Edits to an antibody Fv modelled against a nucleotidyltransferase domain-containing protein

The target is a nucleotidyltransferase domain-containing protein, of which the sequence used here may represent a single domain.

Target sequence: MYSSHMSRESVDAETEKVLNEFKRRVARIYGPRLKEVILYGSYARGEATEGSDIDLLIVLEGEVVPGREIDRIIDVVTEVNLRYGVLLSVYPISEREYKEINSPLLKAVRREGVRV

The site centres on a helical stretch running from about I70 to L82, which mixes aliphatic side chains with the acidic D71, D75 and E79. It extends over the G85–L87 loop to the strand containing S89, V90 and Y91, and takes in nearby residues such as Y43, E50 and D55.

Starting Fv: VH: EVQLVESGGGLVQPGGSLRLSCAASGFTSTVKLYHWVRQAPGKGLEWVASILVRLGTISYADSVKGRFTISADTSKNTAYLQMNSLRAEDTAVYYCARIKAKVSGGRLSLSLALEYWGQGTLVTVSS VL: DIQMTQSPSSLSASVGDRVTITCRASQSIRNFLAWYQQKPGKAPKLLIYSASNLQSGVPSRFSGSRSGTDFTLTISSLQPEDFATYYCQQNSNYLRTFGQGTKVEIK

A model of the two together, with the target as the first chain:
């Protein structure tokens, strides 16, 4: 159950390139385990400035151990940052946690998030 | 604790070759983006080369292109700098460095700044 | 290539002085700038990352700021241990360009 209300047409063409590259790369790492990539924060709200992070949630099937997932993706994040001159901020989360946890962050993601 | 240890420096004649090593230890969940940065005696810092190990992405400074080769051995957690056709102006302390990663609350962000440095290894190119 | 022009090349100041070091990028590098301190015979030490973020363990008298392509490192009240050479570095691309350095001498 996804709570995103916005389509990707709210992001500019350069940001869309970054998001597509990132999703393609993490899909190779995770295969079917990757359930969603969700843009949130200032880029999802159309409020990004030059110094803003591109905030990304990756929703994964099964148990998520943050350190393990971060080790799997850190090189891709680094190369995308360097290639496109951007600052990715990536949060891996389990599908169960995404659906069930009511933290201020996840409430905002469900309200404002843009499916990648 | 996190350590980067350079080795392989020494005295070599112009036109000679030398291979530097940078052994990393104590890193848990960090990006394997190695940099070589050098400093000639009494001079400033000069970036030399970088390798993003798992993806094989490599970059060189113009001053060393065609003469130096950066590589890594993932099984040994070690990066290398093969230096060929050495010149007097290559005389420097060579530092190995890796970037800063920040993990907070399960969220990864990267500053790309060089948080981790070794103590350096001296290369002297002299007749 | 992106060039980093750092000034001054050296300065002399007394304990307690406010010290300002400037670095200018030849093109936009957004916030991809770091500041380093290097003491004689030692490796550089990261002070500031992403233009204005203080590295853990660095005294709060150090700060960084950005205005367009101009970046500033400020030491609000110079201490004897701040005798060192300071470098800026851009890291907006694969090329890691350093400024020429600023030597700070304590009177």
């Amino acid at each position: 159950m996804y709570s995103s209300h916005m389509s990707r047409e709210s992001v500019d063409a350069e940001t869309e390139k970054v998001l597509n590259e990132f999703k393609r790369r993490v899909a190779r790492i995770y295969g079917p385990r990757l359930k969603e990539v969700i843009l949130y924060g200032s880029y999802a709200r159309g409020e990004a400035t030059e110094g803003s992070d591109i905030d990304l949630l990756i929703v994964l099937e099964g148990e998520v151990v943050p350190g393990r997932e971060i080790d799997r993706i850190i090189d891709v994040v680094t190369e995308v940052n360097l290639r496109y001159g951007v600052l990715l901020s990536v949060y891996p989360i389990s599908e169960r946690e995404y659906k069930e946890i009511n933290s201020p962050l996840l409430k905002a993601v469900r309200r404002e998030g843009v499916r990648v | 604790e996190v350590q980067l240890v350079e080795s392989g420096g020494g005295l070599v004649q112009p036109g000679g070759s030398l291979r530097l090593s940078c052994a990393a230890s104590g890193f848990t969940s960090t990006v394997k983006l190695y940099h070589w940065v050098r400093q000639a005696p009494g001079k400033g810092l000069e970036w030399v080369a970088s390798i993003l190990v798992r993806l094989g992405t490599i970059s060189y400074a113009d001053s060393v292109k065609g003469r130096f080769t950066i590589s890594a051995d993932t099984s040994k957690n070690t990066a290398y700098l093969q230096m060929n056709s050495l010149r007097a102006e290559d005389t420097a302390v060579y530092y190995c460095a890796r970037i800063k990663a920040k993990v907070s609350g399960g969220r990864l962000s990267l500053s790309l700044a060089l948080e981790y440095w070794g103590q350096g290894t001296l290369v002297t190119v002299s007749s | 290539d992106i060039q980093m022009t750092q000034s001054p090349s050296s300065l002399s100041a007394s304990v307690g002085d406010r010290v300002t070091i400037t670095c200018r990028a030849s093109q936009s590098i957004r916030n991809f700038l770091a500041w380093y301190q290097q003491k004689p015979g030692k490796a550089p030490k990261l002070l500031i990352y992403s233009a204005s973020n203080l590295q853990s363990g660095v005294p709060s008298r150090f700060s960084g700021s950005r205005s367009g392509t101009d970046f500033t490192l400020t030491i609000s009240s110079l201490q004897p241990e701040d005798f060192a050479t300071y470098y800026c570095q851009q890291n907006s691309n694969y090329l890691r360009t350093f400024g020429q350095g600023t030597k700070v001498e304590i009177k």

All structures and binding effects described here are computed, and none is measured. Numbering is sequential along each chain and follows no antibody scheme. Binder residues carry the prefix VH or VL, and residues without a prefix belong to the target. Each mutant is made from, and compared with, the baseline, meaning the best design up to that point.

Mutant 1. VH V31L, in CDR-H1, outperforms the starting design in silico. The original valine lies against I74 and T78 on the target helix. Leucine retains these contacts and also reaches D75, while VH L52 loses its contact with T78. The longer side chain probably covers this part of the helix more fully while remaining nonpolar, as suits a neighbour of I74. The edit is carried into the baseline.

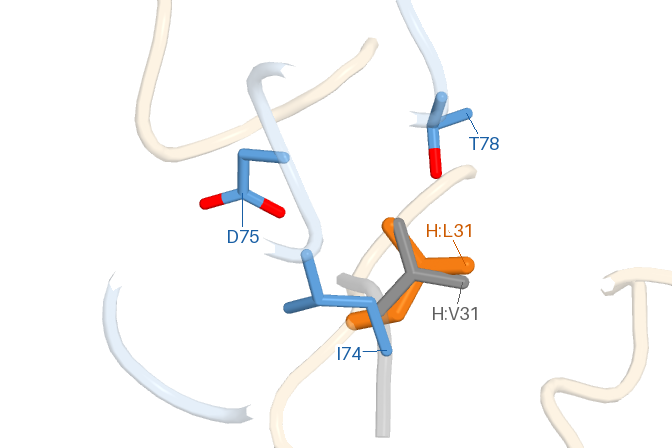
VH V31L with target I74, D75 and T78; in the close-ups, the old side chain is gray, the new one orange and the target's residues blue. Here and below, any dashes link polar atoms that lie close in one sampled model; the description keeps to bonds found in a majority of the models.

Mutant 2. VH L108S, in CDR-H3, is predicted to be deleterious. The leucine side chain sits against a hydrophobic patch formed by I70, I74 and V77, and its backbone hydrogen-bonds to that of V90. Serine preserves the backbone pairing and adds a hydrogen bond to the V90 main chain, and VH R107 gains contact with Y91, but the contacts with the patch all disappear. The added polar interaction apparently cannot repay the loss of nonpolar burial. The baseline keeps leucine.

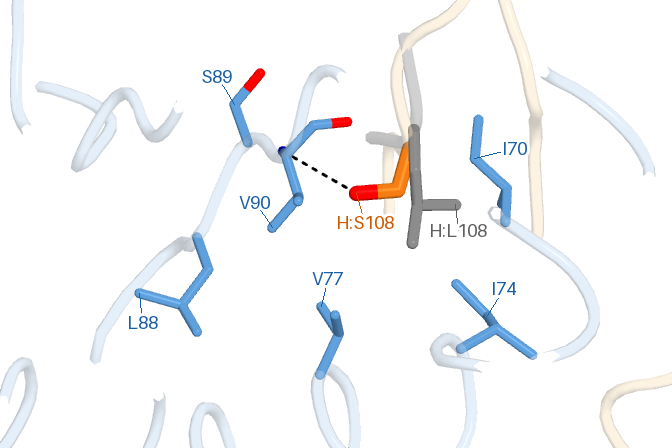
VH L108S with target I70, I74, V77 and the L88–V90 segment.

Mutant 3. With VL S28L, in CDR-L1, the score is essentially unchanged. Serine hydrogen-bonds to E50, whereas leucine, lacking a hydroxyl, simply rests against it. Either the two interactions are of similar worth or neither contributes much, as is common for exposed loop contacts. The edit is not adopted.

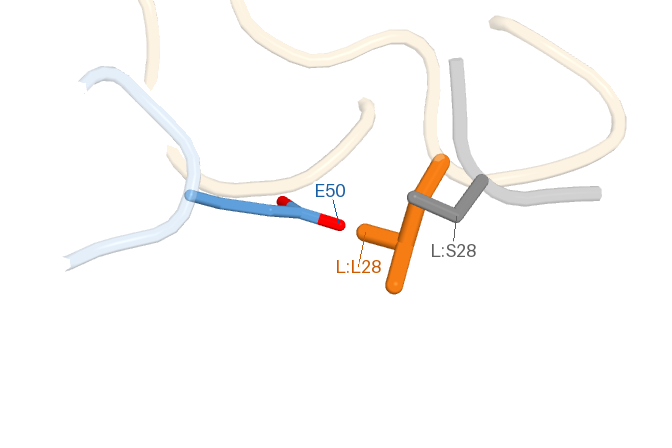
VL S28L beside target E50.

Mutant 4. VH T57S/G106L combined with VL S28T is less likely to bind, by the model. In CDR-H2, serine at VH 57 keeps the hydrogen bond to E79 but loses the close packing that threonine makes with it. In CDR-H3, VH G106 only grazes P66, I70 and the V90–P92 segment, and the leucine replacing it presses against P66 and Y91. Threonine at VL 28 maintains the hydrogen bond to E50, while the bond from VL R30 to Y43 is lost. Replacing glycine may restrict the loop, and removing the threonine methyl may loosen the fit at E79, but the effects cannot be separated. None of these edits is retained.

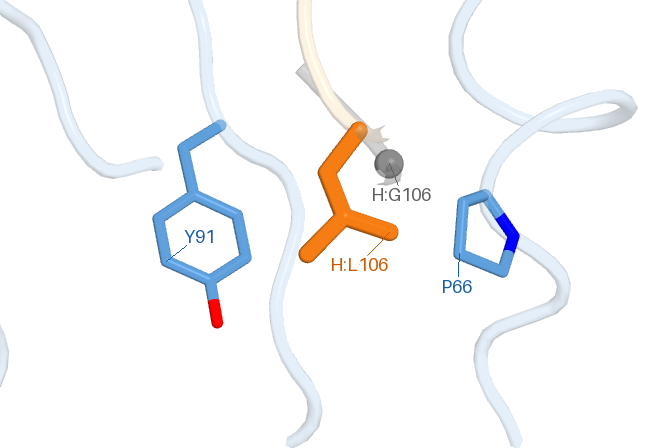
VH G106L with target P66 and Y91.

Mutant 5. VH T30V, in CDR-H1, is predicted to be neutral. Threonine both touches D71 and hydrogen-bonds to it. Valine has nearly the same shape, with a methyl in place of the hydroxyl, and keeps the contact without the bond. This suggests that the bond adds little, perhaps because water can serve the carboxylate equally well. The baseline is unchanged.

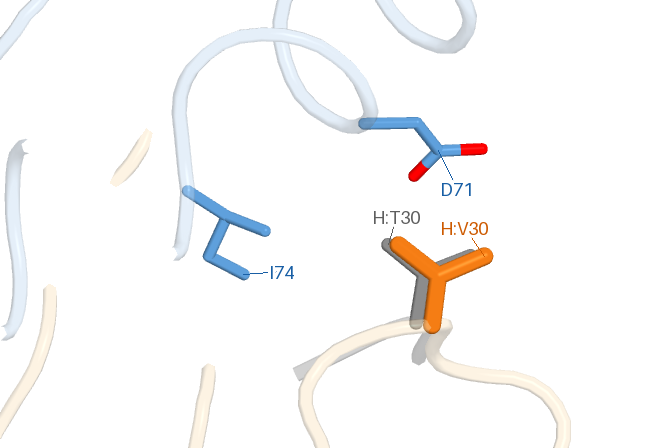
VH T30V with target D71 and I74.

Mutant 6. VL F32L, in CDR-L1, is superior to the baseline by the score. Phenylalanine lies across G85, V86 and L87, and leucine keeps G85 and L87 while releasing V86. Around it, VH L112 gains contact with N81 and L87, and VL N31 with G51. Meanwhile, VH T57 loses its packing against E79, and VH R107 loses its salt bridge to D55 and its hydrogen bond to S89. A plausible reading is that the smaller aliphatic side chain lets neighbouring binder residues settle closer to the target, outweighing these losses. The edit joins VH V31L in the baseline.

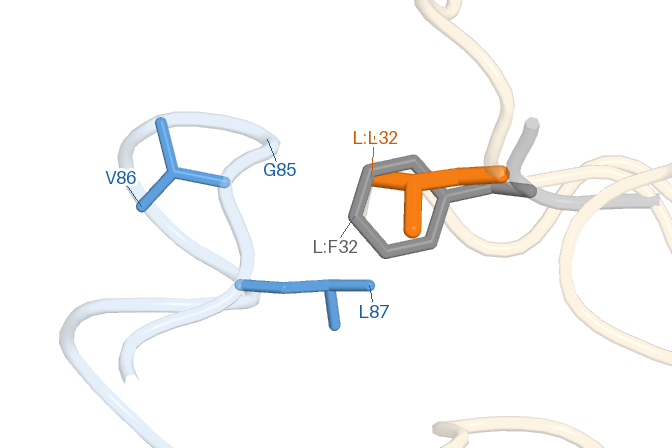
VL F32L against the target loop residues G85, V86 and L87.

Mutant 7. VH V53A, in CDR-H2, performs on a par with the baseline in silico. Neither valine nor alanine makes a persistent contact with the target, although the adjacent VH L52 gains contact with D75. The extra bulk of valine seems dispensable here, but removing it brings no predicted benefit, and the edit is set aside.

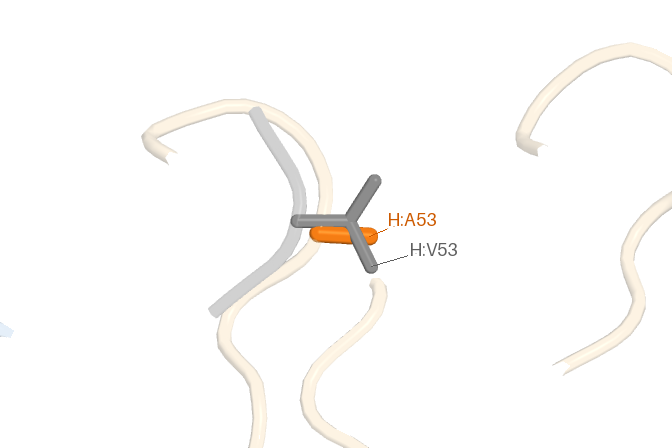
VH V53A, with no target residue near enough to be drawn.

Mutant 8. By the model, VL R30Y in CDR-L1 makes binding less likely. Arginine lies along E50 and hydrogen-bonds to Y43 and to the backbone of G85. Tyrosine keeps only the contact with E50. Gains elsewhere, namely VH L52 against D75, VH T57 against E79 and a restored salt bridge from VH R107 to D55, do not compensate. The flexible, positively charged arginine can donate hydrogen bonds in several directions, which probably suits this acidic, polar region better than a rigid, neutral ring. Arginine stays in the baseline.

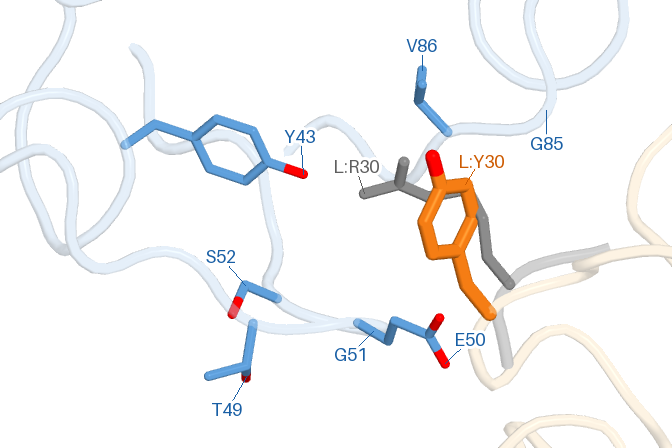
VL R30Y with target Y43, the T49–S52 segment, G85 and V86.

Mutant 9. VH R54K/S109T/L110Q is predicted to be beneficial. In CDR-H2, lysine at VH 54 remains against D75 but lacks the arginine's salt bridge to it and its hydrogen bond to the D71 backbone. In CDR-H3, VH S109 only brushes L88, whereas threonine fits against S89. Leucine at VH 110 contacts V77 and T78; glutamine gives up V77, stays against T78 and hydrogen-bonds to T78 and N81. VH R107 also regains its salt bridge to D55. The glutamine amide may match the polar side chains on this part of the helix, and the β-branched threonine may favor an extended backbone beside the target strand. No edit is tested alone, so the gain belongs to the set, which is carried forward whole.

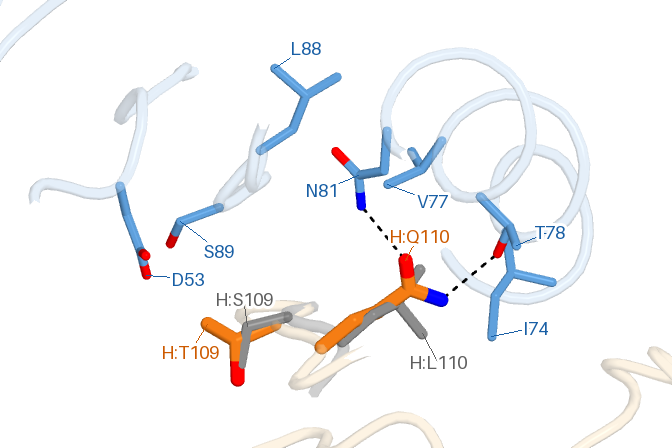
VH L110Q and S109T with surrounding target residues, including V77, T78, N81, L88 and S89.

Mutant 10. VH T30S/I58T together with VL N91S is neither superior nor inferior by the score. Serine at VH 30 reproduces the threonine's contact and hydrogen bond with D71. VH 58, in CDR-H2, has no lasting target contact as either residue, and VL 91, in CDR-L3, only skims L82 before and after. A new backbone hydrogen bond between VL S92 and G85 brings no net gain. The edits are conservative or peripheral, which fits the result, and none is kept.

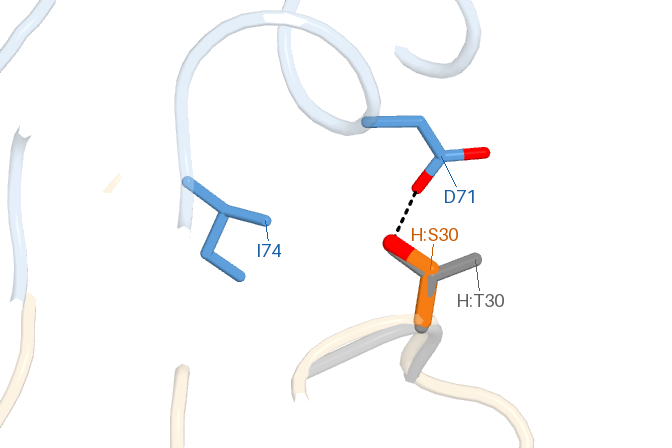
VH T30S with target D71 and I74.

Mutant 11. VL I29V, in CDR-L1, leaves the predicted likelihood of binding about the same. Neither side chain engages the target steadily. The salt bridge from VH R107 to D55 and the hydrogen bond from VL R30 to Y43 both drop out without evident cost, suggesting that neither is decisive. The baseline retains isoleucine.

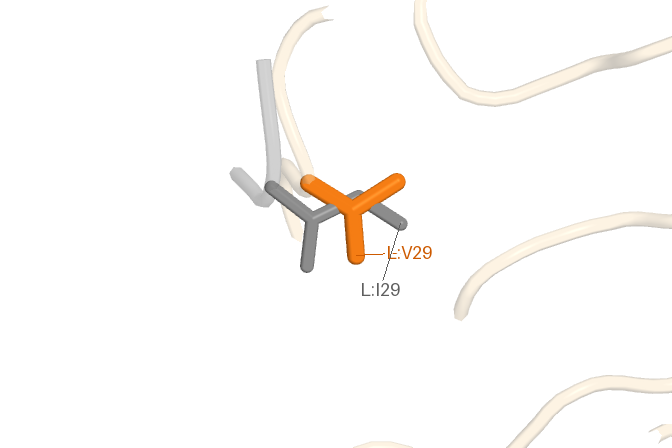
VL I29V, with no target residue close enough to be shown.

Mutant 12. The predicted effect of VL S92G, in CDR-L3, is neutral. Serine makes only glancing contact with N81, L82 and G85, and glycine remains marginally in touch with the latter two. The side chain appears to have little interaction to lose, and the edit is not carried forward.

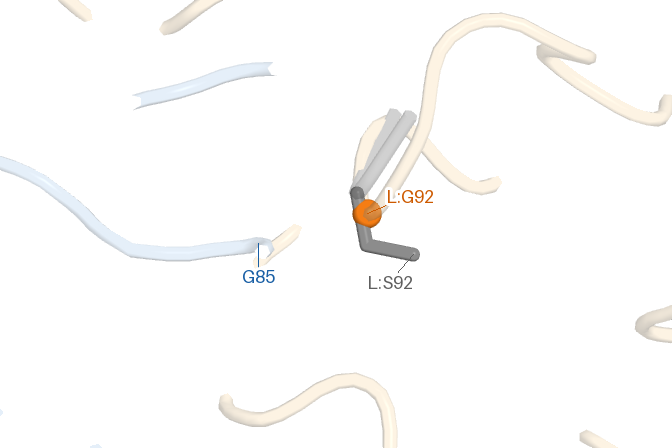
VL S92G near target G85.

Mutant 13. VH L55V, in CDR-H2, matches the baseline in silico. Valine, like leucine, lies against D75 and E79, which are a helical turn apart. VH L52 recovers its contact with T78, and VL N31 forms a hydrogen bond to the G51 backbone, with no overall advantage. Either aliphatic side chain seems adequate to cover this surface, and leucine is kept.

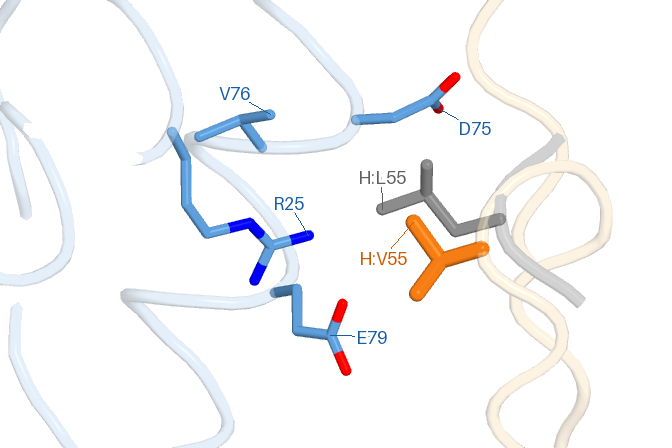
VH L55V with target R25, D75, V76 and E79.

Mutant 14. VH T30S combined with VL S92G/L95P scores about level with the baseline. Serine at VH 30 keeps the hydrogen bond to D71 but here loses the close packing. In CDR-L3, glycine at VL 92 is left grazing only G85, and VL 95 makes no sustained contact as leucine or proline. As in mutant 13, VH L52 reaches T78 and VL N31 bonds to the G51 backbone. The result agrees with the tolerance already seen at VH 30 and VL 92, and the baseline stands.

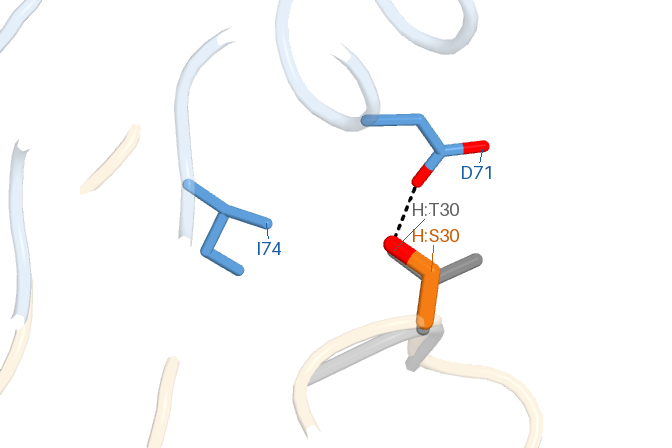
VH T30S shown beside target D71 and I74.

Mutant 15. VL R96Y, in CDR-L3, is about as likely to bind as the baseline, by the model. Arginine makes only slight contact with L82, whereas the tyrosine ring lies against it. VH L55 also gains contact with V76, and VL Y94 with R83. An aromatic ring is a reasonable partner for leucine, and the contacts do not explain why no gain follows. The edit is not adopted.

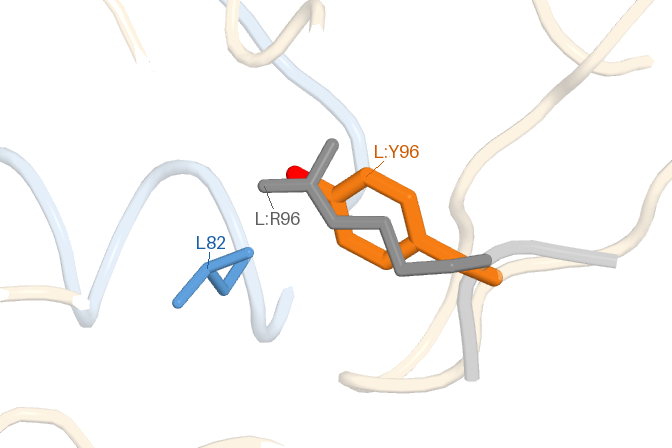
VL R96Y beside target L82.

Mutant 16. VL S28I, in CDR-L1, neither outperforms nor underperforms in silico. In this baseline the serine has only a marginal contact with E50, and the same is true of isoleucine. Together with mutant 3, this suggests that the position is largely indifferent to a swap from hydroxyl to aliphatic side chain. Serine remains.

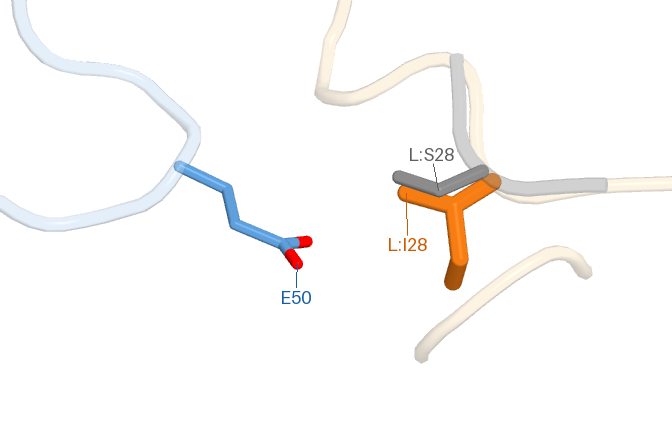
VL S28I near target E50.

The best design overall is mutant 9, which carries VH V31L/R54K/S109T/L110Q and VL F32L. It is far superior to the starting design by the score, and its interface is modelled with confidence.

Final Fv: VH: EVQLVESGGGLVQPGGSLRLSCAASGFTSTLKLYHWVRQAPGKGLEWVASILVKLGTISYADSVKGRFTISADTSKNTAYLQMNSLRAEDTAVYYCARIKAKVSGGRLTQSLALEYWGQGTLVTVSS VL: DIQMTQSPSSLSASVGDRVTITCRASQSIRNLLAWYQQKPGKAPKLLIYSASNLQSGVPSRFSGSRSGTDFTLTISSLQPEDFATYYCQQNSNYLRTFGQGTKVEIK

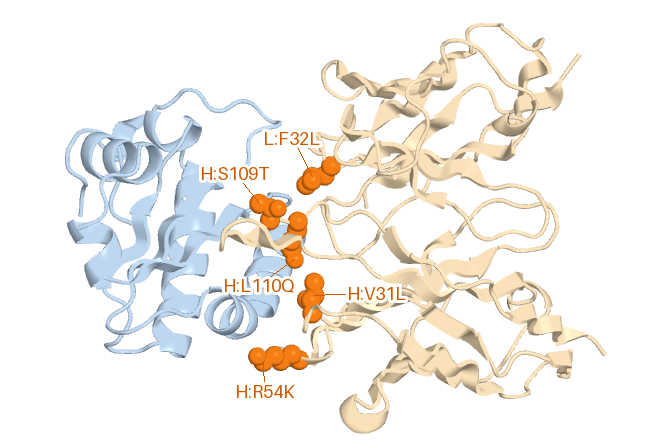
The whole final complex, with the target in pale blue, the binder in pale orange and the side chains that differ from the start as orange spheres.

The predictions favor a binder that covers the nonpolar parts of the target helix with aliphatic side chains. Leucine at VH 108 buries I70, I74 and V77 while its backbone pairs with V90, and leucine at VH 31 spans I74, D75 and T78 and is preferred to valine. Leucine or valine serves at VH 55, over D75 and E79. Near the end of the helix, VH L112 and VL Y94 cover L82, and at VL 32 the model prefers leucine to phenylalanine against G85 and L87.

Around these contacts, the predictions favor polar side chains with matching partners. The clearest is arginine at VL 30, beside E50 and within hydrogen-bonding reach of Y43 and the G85 backbone. In the final model, VL R66 and VH R107 also form salt bridges to E50 and D55, and VH T57 hydrogen-bonds to E79. Glutamine at VH 110, facing T78 and N81, is favored as part of a set with threonine at VH 109 and lysine at VH 54.

The changes the model disfavors are a small polar residue at VH 108, tyrosine in place of arginine at VL 30, and the combination of VH T57S/G106L with VL S28T. The single edits tried at VH 30, 53 and 55 and at VL 28, 29, 92 and 96 make little predicted difference, so an extra contact or hydrogen bond at such positions should not be assumed to improve the design.